Interviewer: The surface this binder covers is a stretch of β-sheet and its flanking loops on large ribosomal subunit protein uL18 from Desulfatibacillum aliphaticivorans.

The target sequence is: MAKPSKKNRTHEKRKVRVRKKLFGTQDRPRLSVFRSAKHIYAQVIIDETGQTIAGASTLDKEAKDKGGFESKVEAAKFVGKLVAQRAKEKGVTKVVFDRNGFLYHGRVKAVSTGARDGGLEF

The starting minibinder, 84 residues long, is: SKKERKRRKKLFKKAIKKALKEDPKAAIEMFEYFLKNNDTAALNALLKFMGPDGYLPENYRYKESDKEIFEEAYKEALEEAKKQ

Predicted complex (target, then binder):
């Protein structure tokens, strides 16, 4: 049983459109999370203007000054709370969460938990 | 224009080099992921927030139309980092 090539092309176009649907507006910016082996990065972005409202990461001075995290997961939770506090200082309370293709688990989930603890709704 | 293209490419290469110095593996993963997915806003966020003062001036934003010159700058920055 052979796959039609037209069907495969249509599927890929729909995948691209779905990924572009994660779009942060002024009223509900995008909380974008990226994970490396050592660090985690979170940014609150208004896609309409390309402006970043707030950012936090494990490279941040506040995260380094805090120190003593028992795990990378606990550090990620701190980063989530930190970016949420910074976003709220700029008047942002509602976001759309963008995991950037990472599984919603471990450090990525911890950022989400910390961001909610910090007062963001999503 | 050709002069503006060269100016923008130079700014991108400088920003990429700074990101590579801060966290080279993360910078490579992020640039390639966001370029592949045409995530212009996340690239701008990366270029602005990966260092304490940011890597691009506020009025020089990565746009989707910059993809070709950004990729050229990226390849050149990687080659130059390899020589160090």
């Amino acid at each position: 049983m052979a796959k039609p090539s037209k069907k495969n092309r249509t599927h890929e176009k729909r995948k691209v459109r779905v990924r572009k649907k994660l779009f942060g507006t002024q009223d509900r910016p995008r909380l974008s999370v990226f994970r490396s082996a050592k660090h985690i990065y979170a940014q609150v972005i208004i896609d309409e203007t390309g402006q970043t409202i707030a950012g936090a990461s494990t490279l941040d001075k506040e995260a380094k000054d805090k120190g003593g995290f028992e795990s990378k997961v606990e550090a990620a939770k701190f980063v989530g709370k930190l970016v949420a506090q910074r976003a709220k200082e700029k008047g942002v309370t509602k976001v759309v969460f963008d995991r950037n293709g990472f599984l919603y688990h471990g450090r990525v989930k911890a950022v989400s938990t910390g961001a909610r603890d910090g007062g963001l709704e999503f | 224009s050709k002069k503006e293209r060269k100016r923008r490419k130079k700014l991108f290469k400088k920003a990429i080099k700074k990101a590579l110095k801060e966290d080279p593996k993360a910078a490579i993963e992020m640039f390639e992921y966001f370029l592949k997915n045409n995530d212009t806003a996340a690239l701008n966020a990366l270029l602005k927030f990966m260092g304490p003062d940011g890597y691009l001036p506020e009025n020089y934003r990565y746009k989707e139309s910059d993809k070709e010159i950004f990729e050229e700058a990226y390849k050149e920055a990687l080659e130059e980092a390899k020589k160090q």

How do they meet?

Designer: Binder helix 2 lies against target Phe34, Tyr41 and Asn100, and helix 3 against target Gln43, Thr52 and Gly55. Every structure and every effect on binding here is a computer prediction, not a measurement. Each mutant is compared with the parent sequence, meaning the best binder so far.

Interviewer: Take Asp23→Ala/Glu29→Trp/Asp39→Glu. In the binder's loops, Asp23 grazes target Ser36 and His39, and Asp39 forms a salt bridge with target Arg30. Glu29, in helix 2, rests on target Phe34. Is the mutant stronger or weaker?

Designer: Weaker, by prediction. It has no reliable placement on the target, so there are no new contacts to show which mutation is responsible.

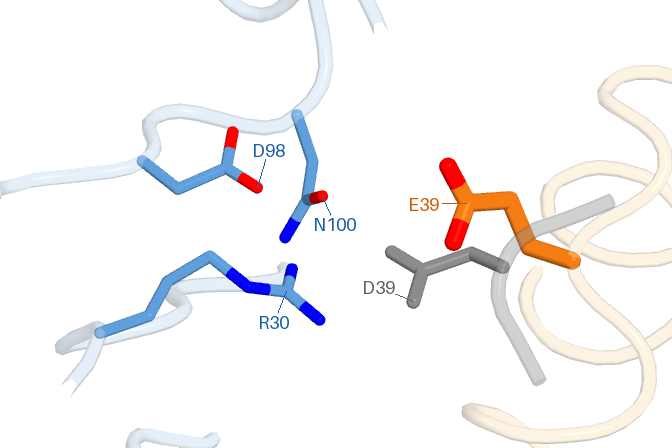
Asp39→Glu laid onto the parent's pose, with the old side chain gray, the new one orange, and target Arg30, Asp98 and Asn100 blue. Here and below, any dashes link polar atoms that lie close in one sampled model; the description keeps to bonds found in a majority of the models.

Interviewer: Binder Asp39 also sits near the like charges of target Asp47 and Asp98. Phe49, in helix 3, lies on target Thr52 and Gly55, and binder loop residue Arg61 hydrogen-bonds to the backbone of target Thr49. Does Asp39→Arg/Phe49→Tyr/Arg61→Lys help or hurt?

Designer: It hurts predicted binding, and the pose becomes uncertain. Arginine might suit the nearby acids but would face target Arg30, a possible cost that I cannot separate from the other mutations.

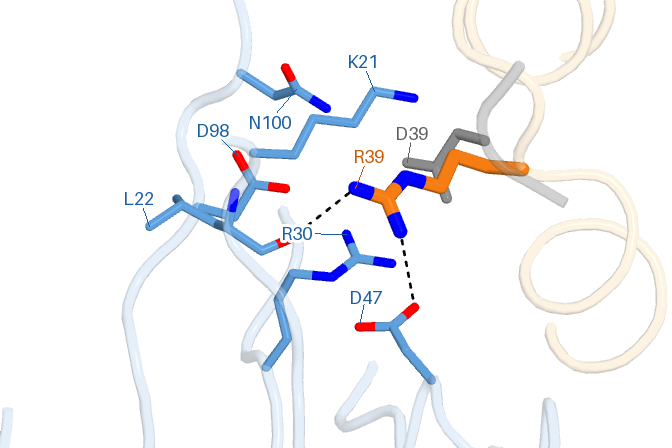
Asp39→Arg with target Arg30, Asp47 and Asp98.

Interviewer: The binder's own Phe34, in helix 2, presses against target Phe34 and Asn100. Does Phe34→Gly make a better or worse binder?

Designer: A worse one in the model, with no dependable pose. Glycine removes the ring and favors helices poorly, so both packing and helix stability may suffer.

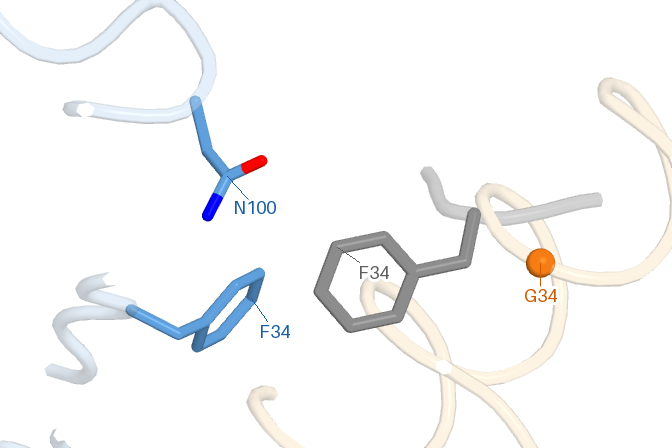
Binder Phe34→Gly with target Phe34 and Asn100.

Interviewer: In helix 2, Ala26 brushes target Ser36, and Asn37 target Arg19. In helix 3, Ala42 just reaches target Arg30 and Ile45. Which describes Ala26→Glu/Asn37→Arg/Ala42→His, stronger or weaker?

Designer: Far stronger, as predicted, and it becomes the parent sequence. Glu26 hydrogen-bonds to target Ser36 and Tyr41, Arg37 to the backbone of target Asn100, and His42 to target Ser32. The binder shifts, adding a salt bridge from its Asp23 to target Lys38. Longer polar side chains probably reach partners the short ones miss, though no single mutation can take the credit.

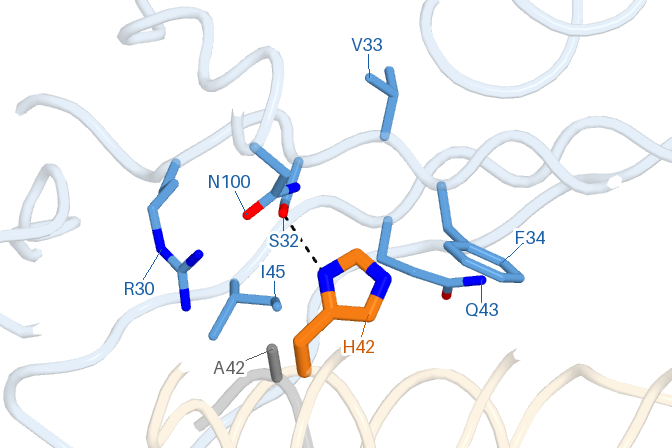
Ala42→His with target Ser32, Val33 and Ile45.

Interviewer: Glu26→Ile/Met30→Leu/Asp39→Glu changes that new glutamate, the helix 2 methionine lying on target Phe34 and Tyr41, and the partner of target Arg30. Does it help or hurt?

Designer: It hurts badly in the prediction, which settles on no pose. Isoleucine's side chain cannot make glutamate's hydrogen bonds, which may be part of the reason.

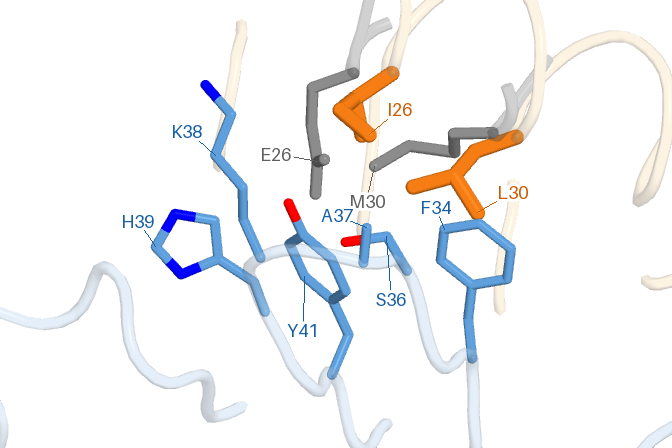
Glu26→Ile/Met30→Leu laid onto the parent's pose, with target Phe34, Ser36 and Tyr41.

Interviewer: Binder Glu29 now leans on target Ser36, Asp39 touches target Lys21 and Arg30, and Phe49 covers target Thr52, Ala54 and Gly55. Is Glu29→Ile/Asp39→Glu/Phe49→Asp better or worse?

Designer: Much worse, as computed, with no trustworthy placement. Trading a ring for a charge over that small, uncharged patch is one plausible cost.

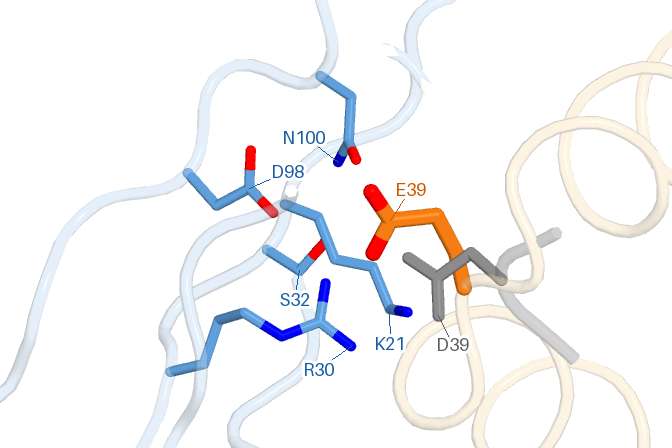
Asp39→Glu laid onto the parent's pose, with target Lys21, Arg30 and Asp98.

Interviewer: Glu26→Tyr/Glu29→Val/Arg61→His replaces both glutamates beside target Ser36, plus the arginine now hydrogen-bonded to target Gln51. Stronger or weaker?

Designer: Predicted to be far weaker. The binder's position is unresolved, so lost polar contacts are only a guess at the cause.

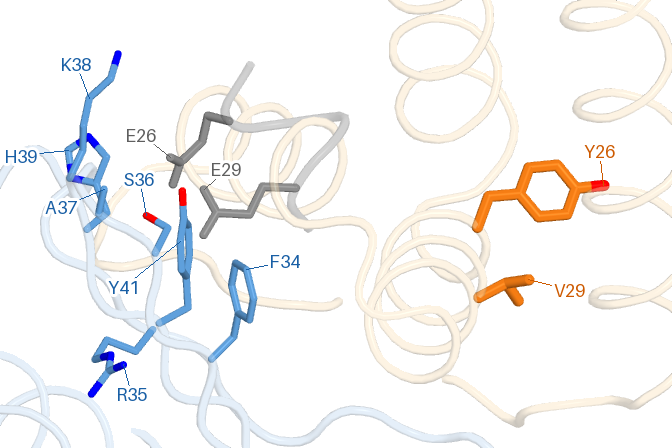
Glu26→Tyr/Glu29→Val laid onto the parent's pose, with target Ser36, Ala37 and Tyr41.

Interviewer: Binder Tyr33, in helix 2, nestles against target Phe34 and Phe102 and hydrogen-bonds to the backbone of target Asn100. Does changing it within Glu26→Tyr/Tyr33→Met/Phe34→Thr help or hurt?

Designer: It greatly hurts modelled binding, and no clear pose emerges. Stripping neighboring rings from helix 2 probably undermines its fit around target Phe34, although position 26 may contribute too.

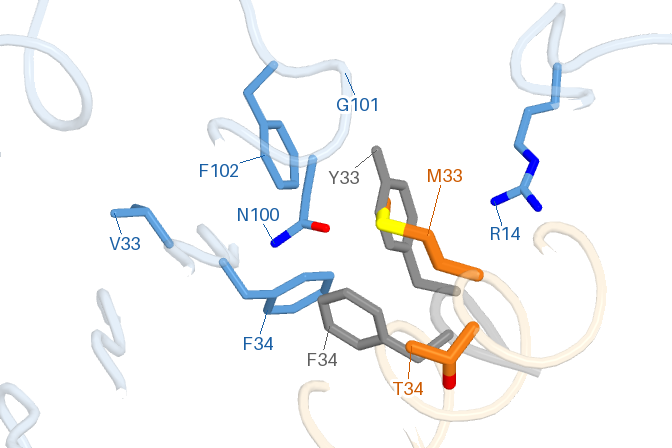
Tyr33→Met/Phe34→Thr with target Phe34, Asn100 and Phe102.

Interviewer: Binder Phe34 still contacts target Phe34 and Asn100, while His42 sits against target Ser32, Val33 and Ile45. Would you judge Phe34→His/His42→Asn better or worse?

Designer: Far better by prediction, so this is the new parent sequence. His34 keeps a ring on target Phe34 and adds a hydrogen bond to target Asn100. Asn42 hydrogen-bonds to target Arg30, Ser32 and Asn100. Binder Glu29 gains a bond to the backbone of target Ala37, while Arg61 loses its bond to target Gln51. This polar patch seems to reward compact hydrogen-bonding groups.

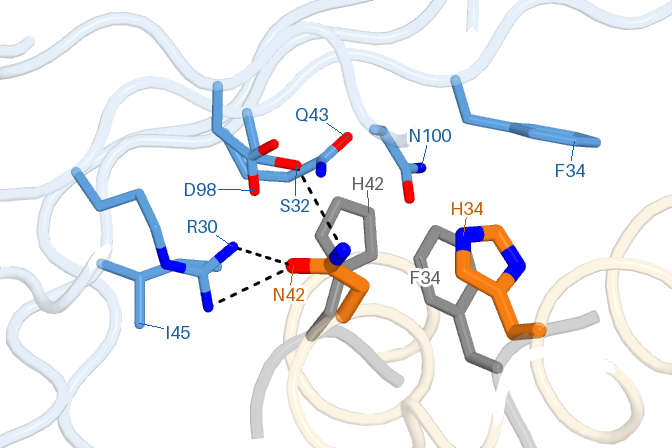
Phe34→His/His42→Asn with target Arg30, Ser32, Phe34 and Asn100.

Interviewer: Does His34→Phe alone, restoring the earlier ring beside target Phe34 and Asn100, help or hurt?

Designer: It hurts predicted binding severely. The ring still meets target Phe34, but the hydrogen bond to target Asn100 disappears, as does binder Glu29's to target Ala37. Histidine therefore matters in this background, probably because it offers both a flat face and a polar edge.

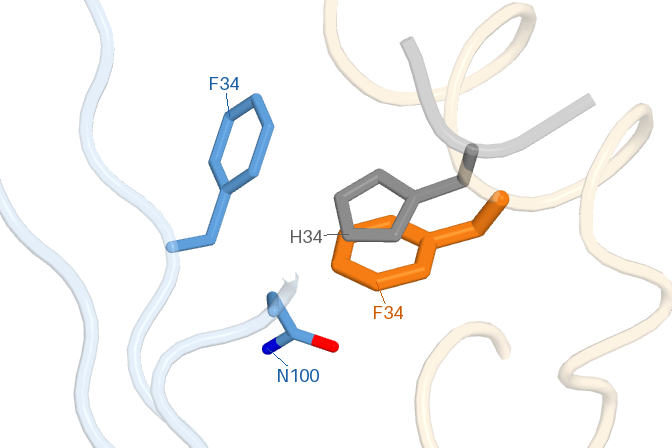
His34→Phe with target Phe34 and Asn100.

Interviewer: Binder Asp23 pairs with target Lys38, and Arg37 now has a backbone hydrogen bond with target Lys21. Is Asp23→Ile/Arg37→Met stronger or weaker?

Designer: Much weaker in the model. Neither new residue keeps a stable contact, and hydrogen bonds vanish elsewhere, including binder His34's to target Asn100 and binder Lys48's to target Thr52. Hydrophobic side chains appear poorly suited to these charged surroundings.

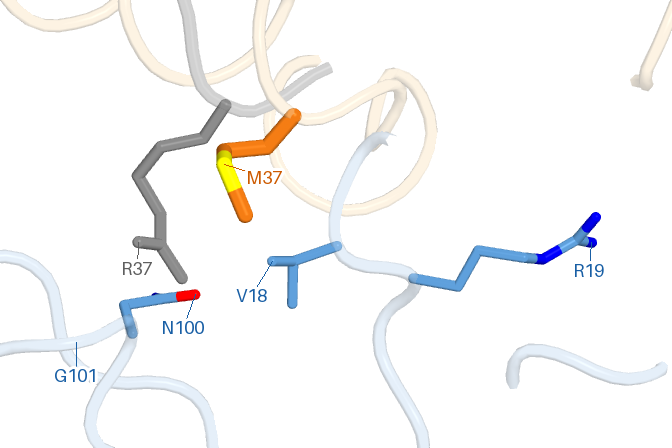
Arg37→Met with target Val18, Arg19 and Asn100.

Interviewer: Tyr33→Trp/His34→Met/Leu46→Lys alters both rings beside target Phe34, and a helix 3 leucine lying on target Phe34, Tyr41 and Gln43. Better or worse?

Designer: Far worse, as computed. Trp33 stays against the target but lacks tyrosine's hydrogen bond, Met34 makes no lasting contact, and Lys46 loses target Tyr41. New hydrogen bonds from binder Arg61 and Tyr62 apparently cannot compensate for a disturbed center.

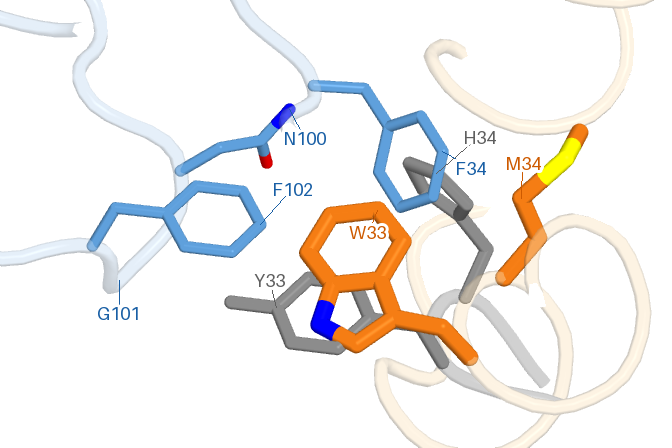
Tyr33→Trp/His34→Met with target Phe34, Asn100 and Phe102.

Interviewer: Binder Glu29 touches target Ser36 and hydrogen-bonds to the backbone of target Ala37. Does Glu29→Ser help or hurt?

Designer: It is predicted to hurt a great deal. Serine merely skims target Phe34 and seems too short to reach the loop. Binder His34, Lys48 and Tyr62 also lose hydrogen bonds, suggesting that the glutamate steadies the wider interface.

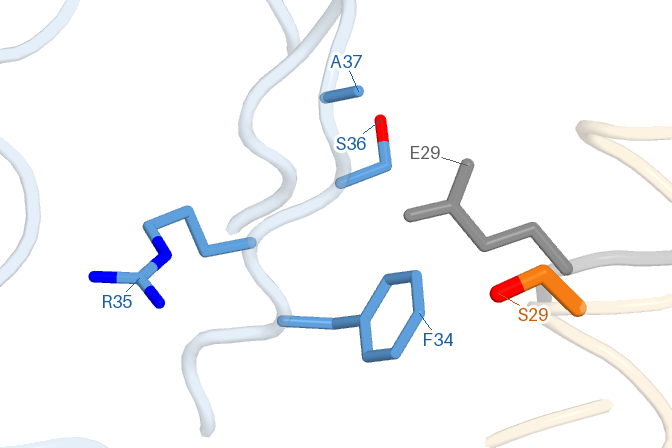
Glu29→Ser with target Phe34, Ser36 and Ala37.

Interviewer: Binder loop residue Asn38 lightly touches target Arg19 and Lys21, and Phe49 still covers target Thr52, Ala54 and Gly55. Is Asn38→Gln/Phe49→Lys stronger or weaker?

Designer: Weaker, by prediction. Gln38 finds no steady partner, Lys49 only grazes target Gln43 and Gly55, and binder Lys48 loses its hydrogen bond. A flexible, charged chain probably covers this patch less well than a ring does, though the mutations are not separated.

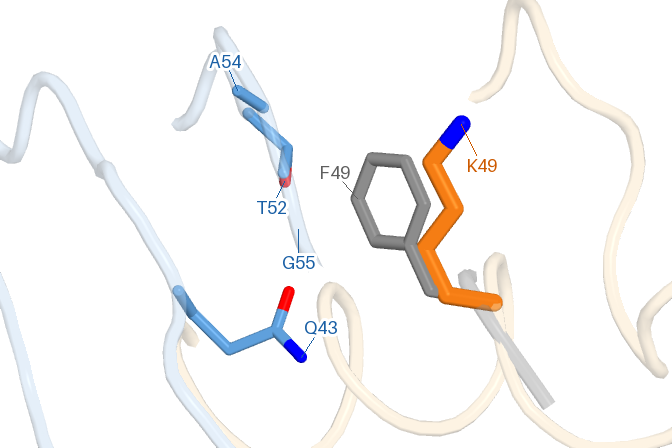
Phe49→Lys with target Gln43, Thr52, Ala54 and Gly55.

Interviewer: Arg37→Gln/Ala45→Trp changes the residue bonded to target Lys21 and a helix 3 alanine tucked against target Gln43, Ile45 and Thr52. Does that make a better or worse binder?

Designer: A much worse one in the model. Gln37 keeps the backbone bond, and Trp45 reaches as far as target Tyr41 and Ala56. But the binder shifts, and its Glu26, Leu46 and Lys48 each give up contact. The bulky ring likely pries the helix out of position, despite touching more of the target.

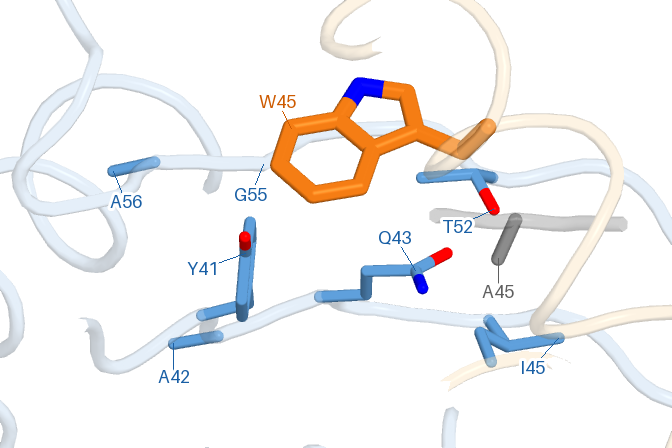
Ala45→Trp with target Tyr41, Gln43, Ile45 and Thr52.

Interviewer: Binder Glu26 hydrogen-bonds to target Ser36 and Tyr41 and lies against that tyrosine. Does Glu26→Asp help or hurt?

Designer: It hurts expected binding. Aspartate retains the charge and the hydrogen bonds but loses the packing. Glutamate's extra length may let it make those bonds more comfortably.

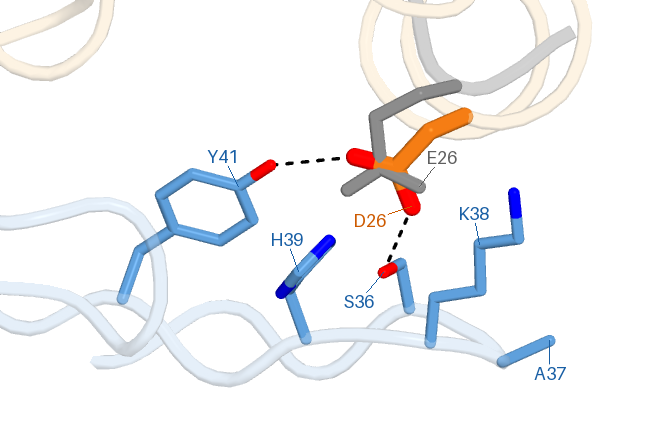
Glu26→Asp with target Ser36 and Tyr41.

Interviewer: Glu26→Leu/His34→Leu/Ala41→Arg replaces hydrogen-bond partners of target Ser36, Tyr41 and Asn100, plus a helix 3 alanine that scarcely reaches target Arg30, Ile45 and Asp47. Better or worse?

Designer: Far worse by prediction, with no convincing pose. Leucine side chains cannot supply those bonds, a likely cost, while the arginine's part is unknown.

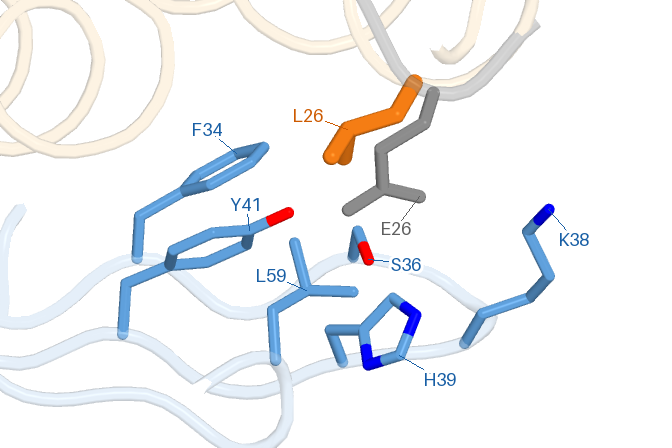
Glu26→Leu laid onto the parent's pose, with target Ser36, His39 and Tyr41.

Interviewer: Binder Leu46 rests on target Phe34, Tyr41 and Gln43. Is Leu46→Ile stronger or weaker?

Designer: Stronger, as modelled, and it becomes the parent sequence. Isoleucine touches the same residues, so its own contacts do not explain the gain. Elsewhere, binder Arg37 regains the backbone of target Asn100 and Asn38 meets target Val18, while Glu26 stops packing against target Tyr41. The different branching may subtly reseat the helices.

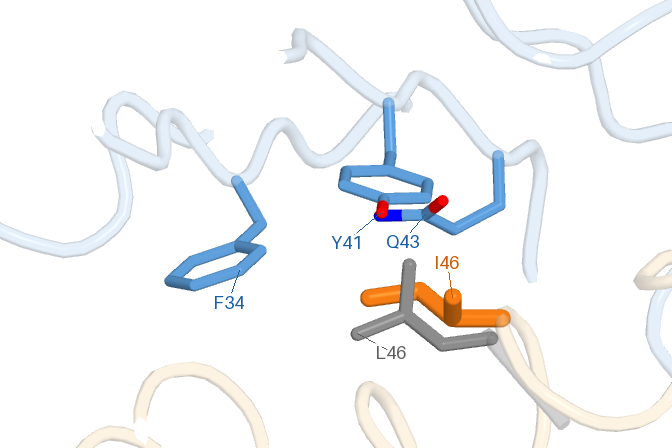
Leu46→Ile with target Phe34, Tyr41 and Gln43.

Interviewer: Binder Glu26 still bonds to target Ser36 and Tyr41, and Asp39 to target Arg30. Tyr62, in a binder loop, pairs backbone to backbone with target Gly50. Does Glu26→Arg/Asp39→Val/Tyr62→Leu help or hurt?

Designer: It sharply hurts predicted binding and leaves no credible placement. Valine cannot form the salt bridge, and arginine would bring positive charge near target Lys38, so either could contribute.

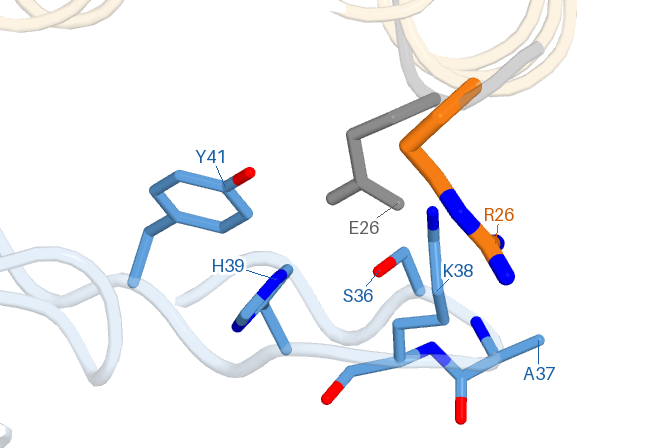
Glu26→Arg laid onto the parent's pose, with target Ser36, Lys38 and Tyr41.

Interviewer: Which sequence ranks highest overall?

Designer: The one carrying Ala26→Glu/Phe34→His/Asn37→Arg/Ala42→Asn/Leu46→Ile. Its interface is confidently modelled, and it is predicted to bind far better than the start.

Its sequence is: SKKERKRRKKLFKKAIKKALKEDPKEAIEMFEYHLKRNDTANLNAILKFMGPDGYLPENYRYKESDKEIFEEAYKEALEEAKKQ

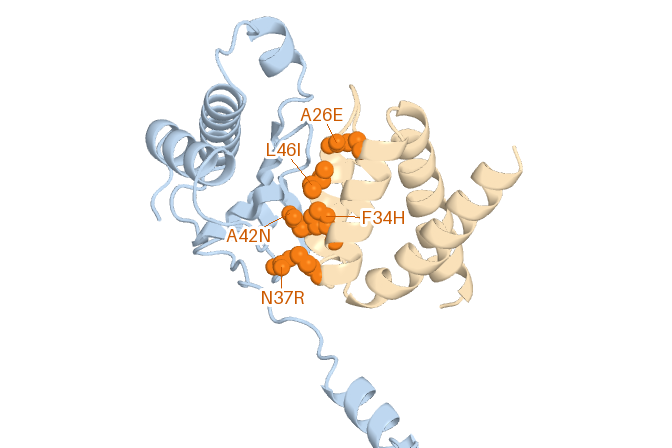
The final complex, with the target pale blue, the binder pale orange and side chains that differ from the start as orange spheres.

Interviewer: What does this target want from a binder?

Designer: The predictions favor close packing surrounded by hydrogen bonds. Binder Met30, Tyr33, His34 and Ile46 gather around target Phe34, with Met30 and Ile46 also covering target Tyr41. Single mutations give the firmest preferences: histidine at binder position 34 to reach target Asn100, glutamates at 26 and 29 to reach the loop around target Ser36, and isoleucine over leucine at 46.

Combined mutations more tentatively favor binder Asp23 and Asp39 opposite target Lys38 and Arg30, Arg37 by target Asn100, and Asn42 by target Ser32 and Gln43. The same goes for a small residue at binder position 45 and phenylalanine at 49. The predictions disfavor shortening the glutamates, replacing polar contacts with hydrophobic side chains, adding bulk at 45 and putting charge at 49.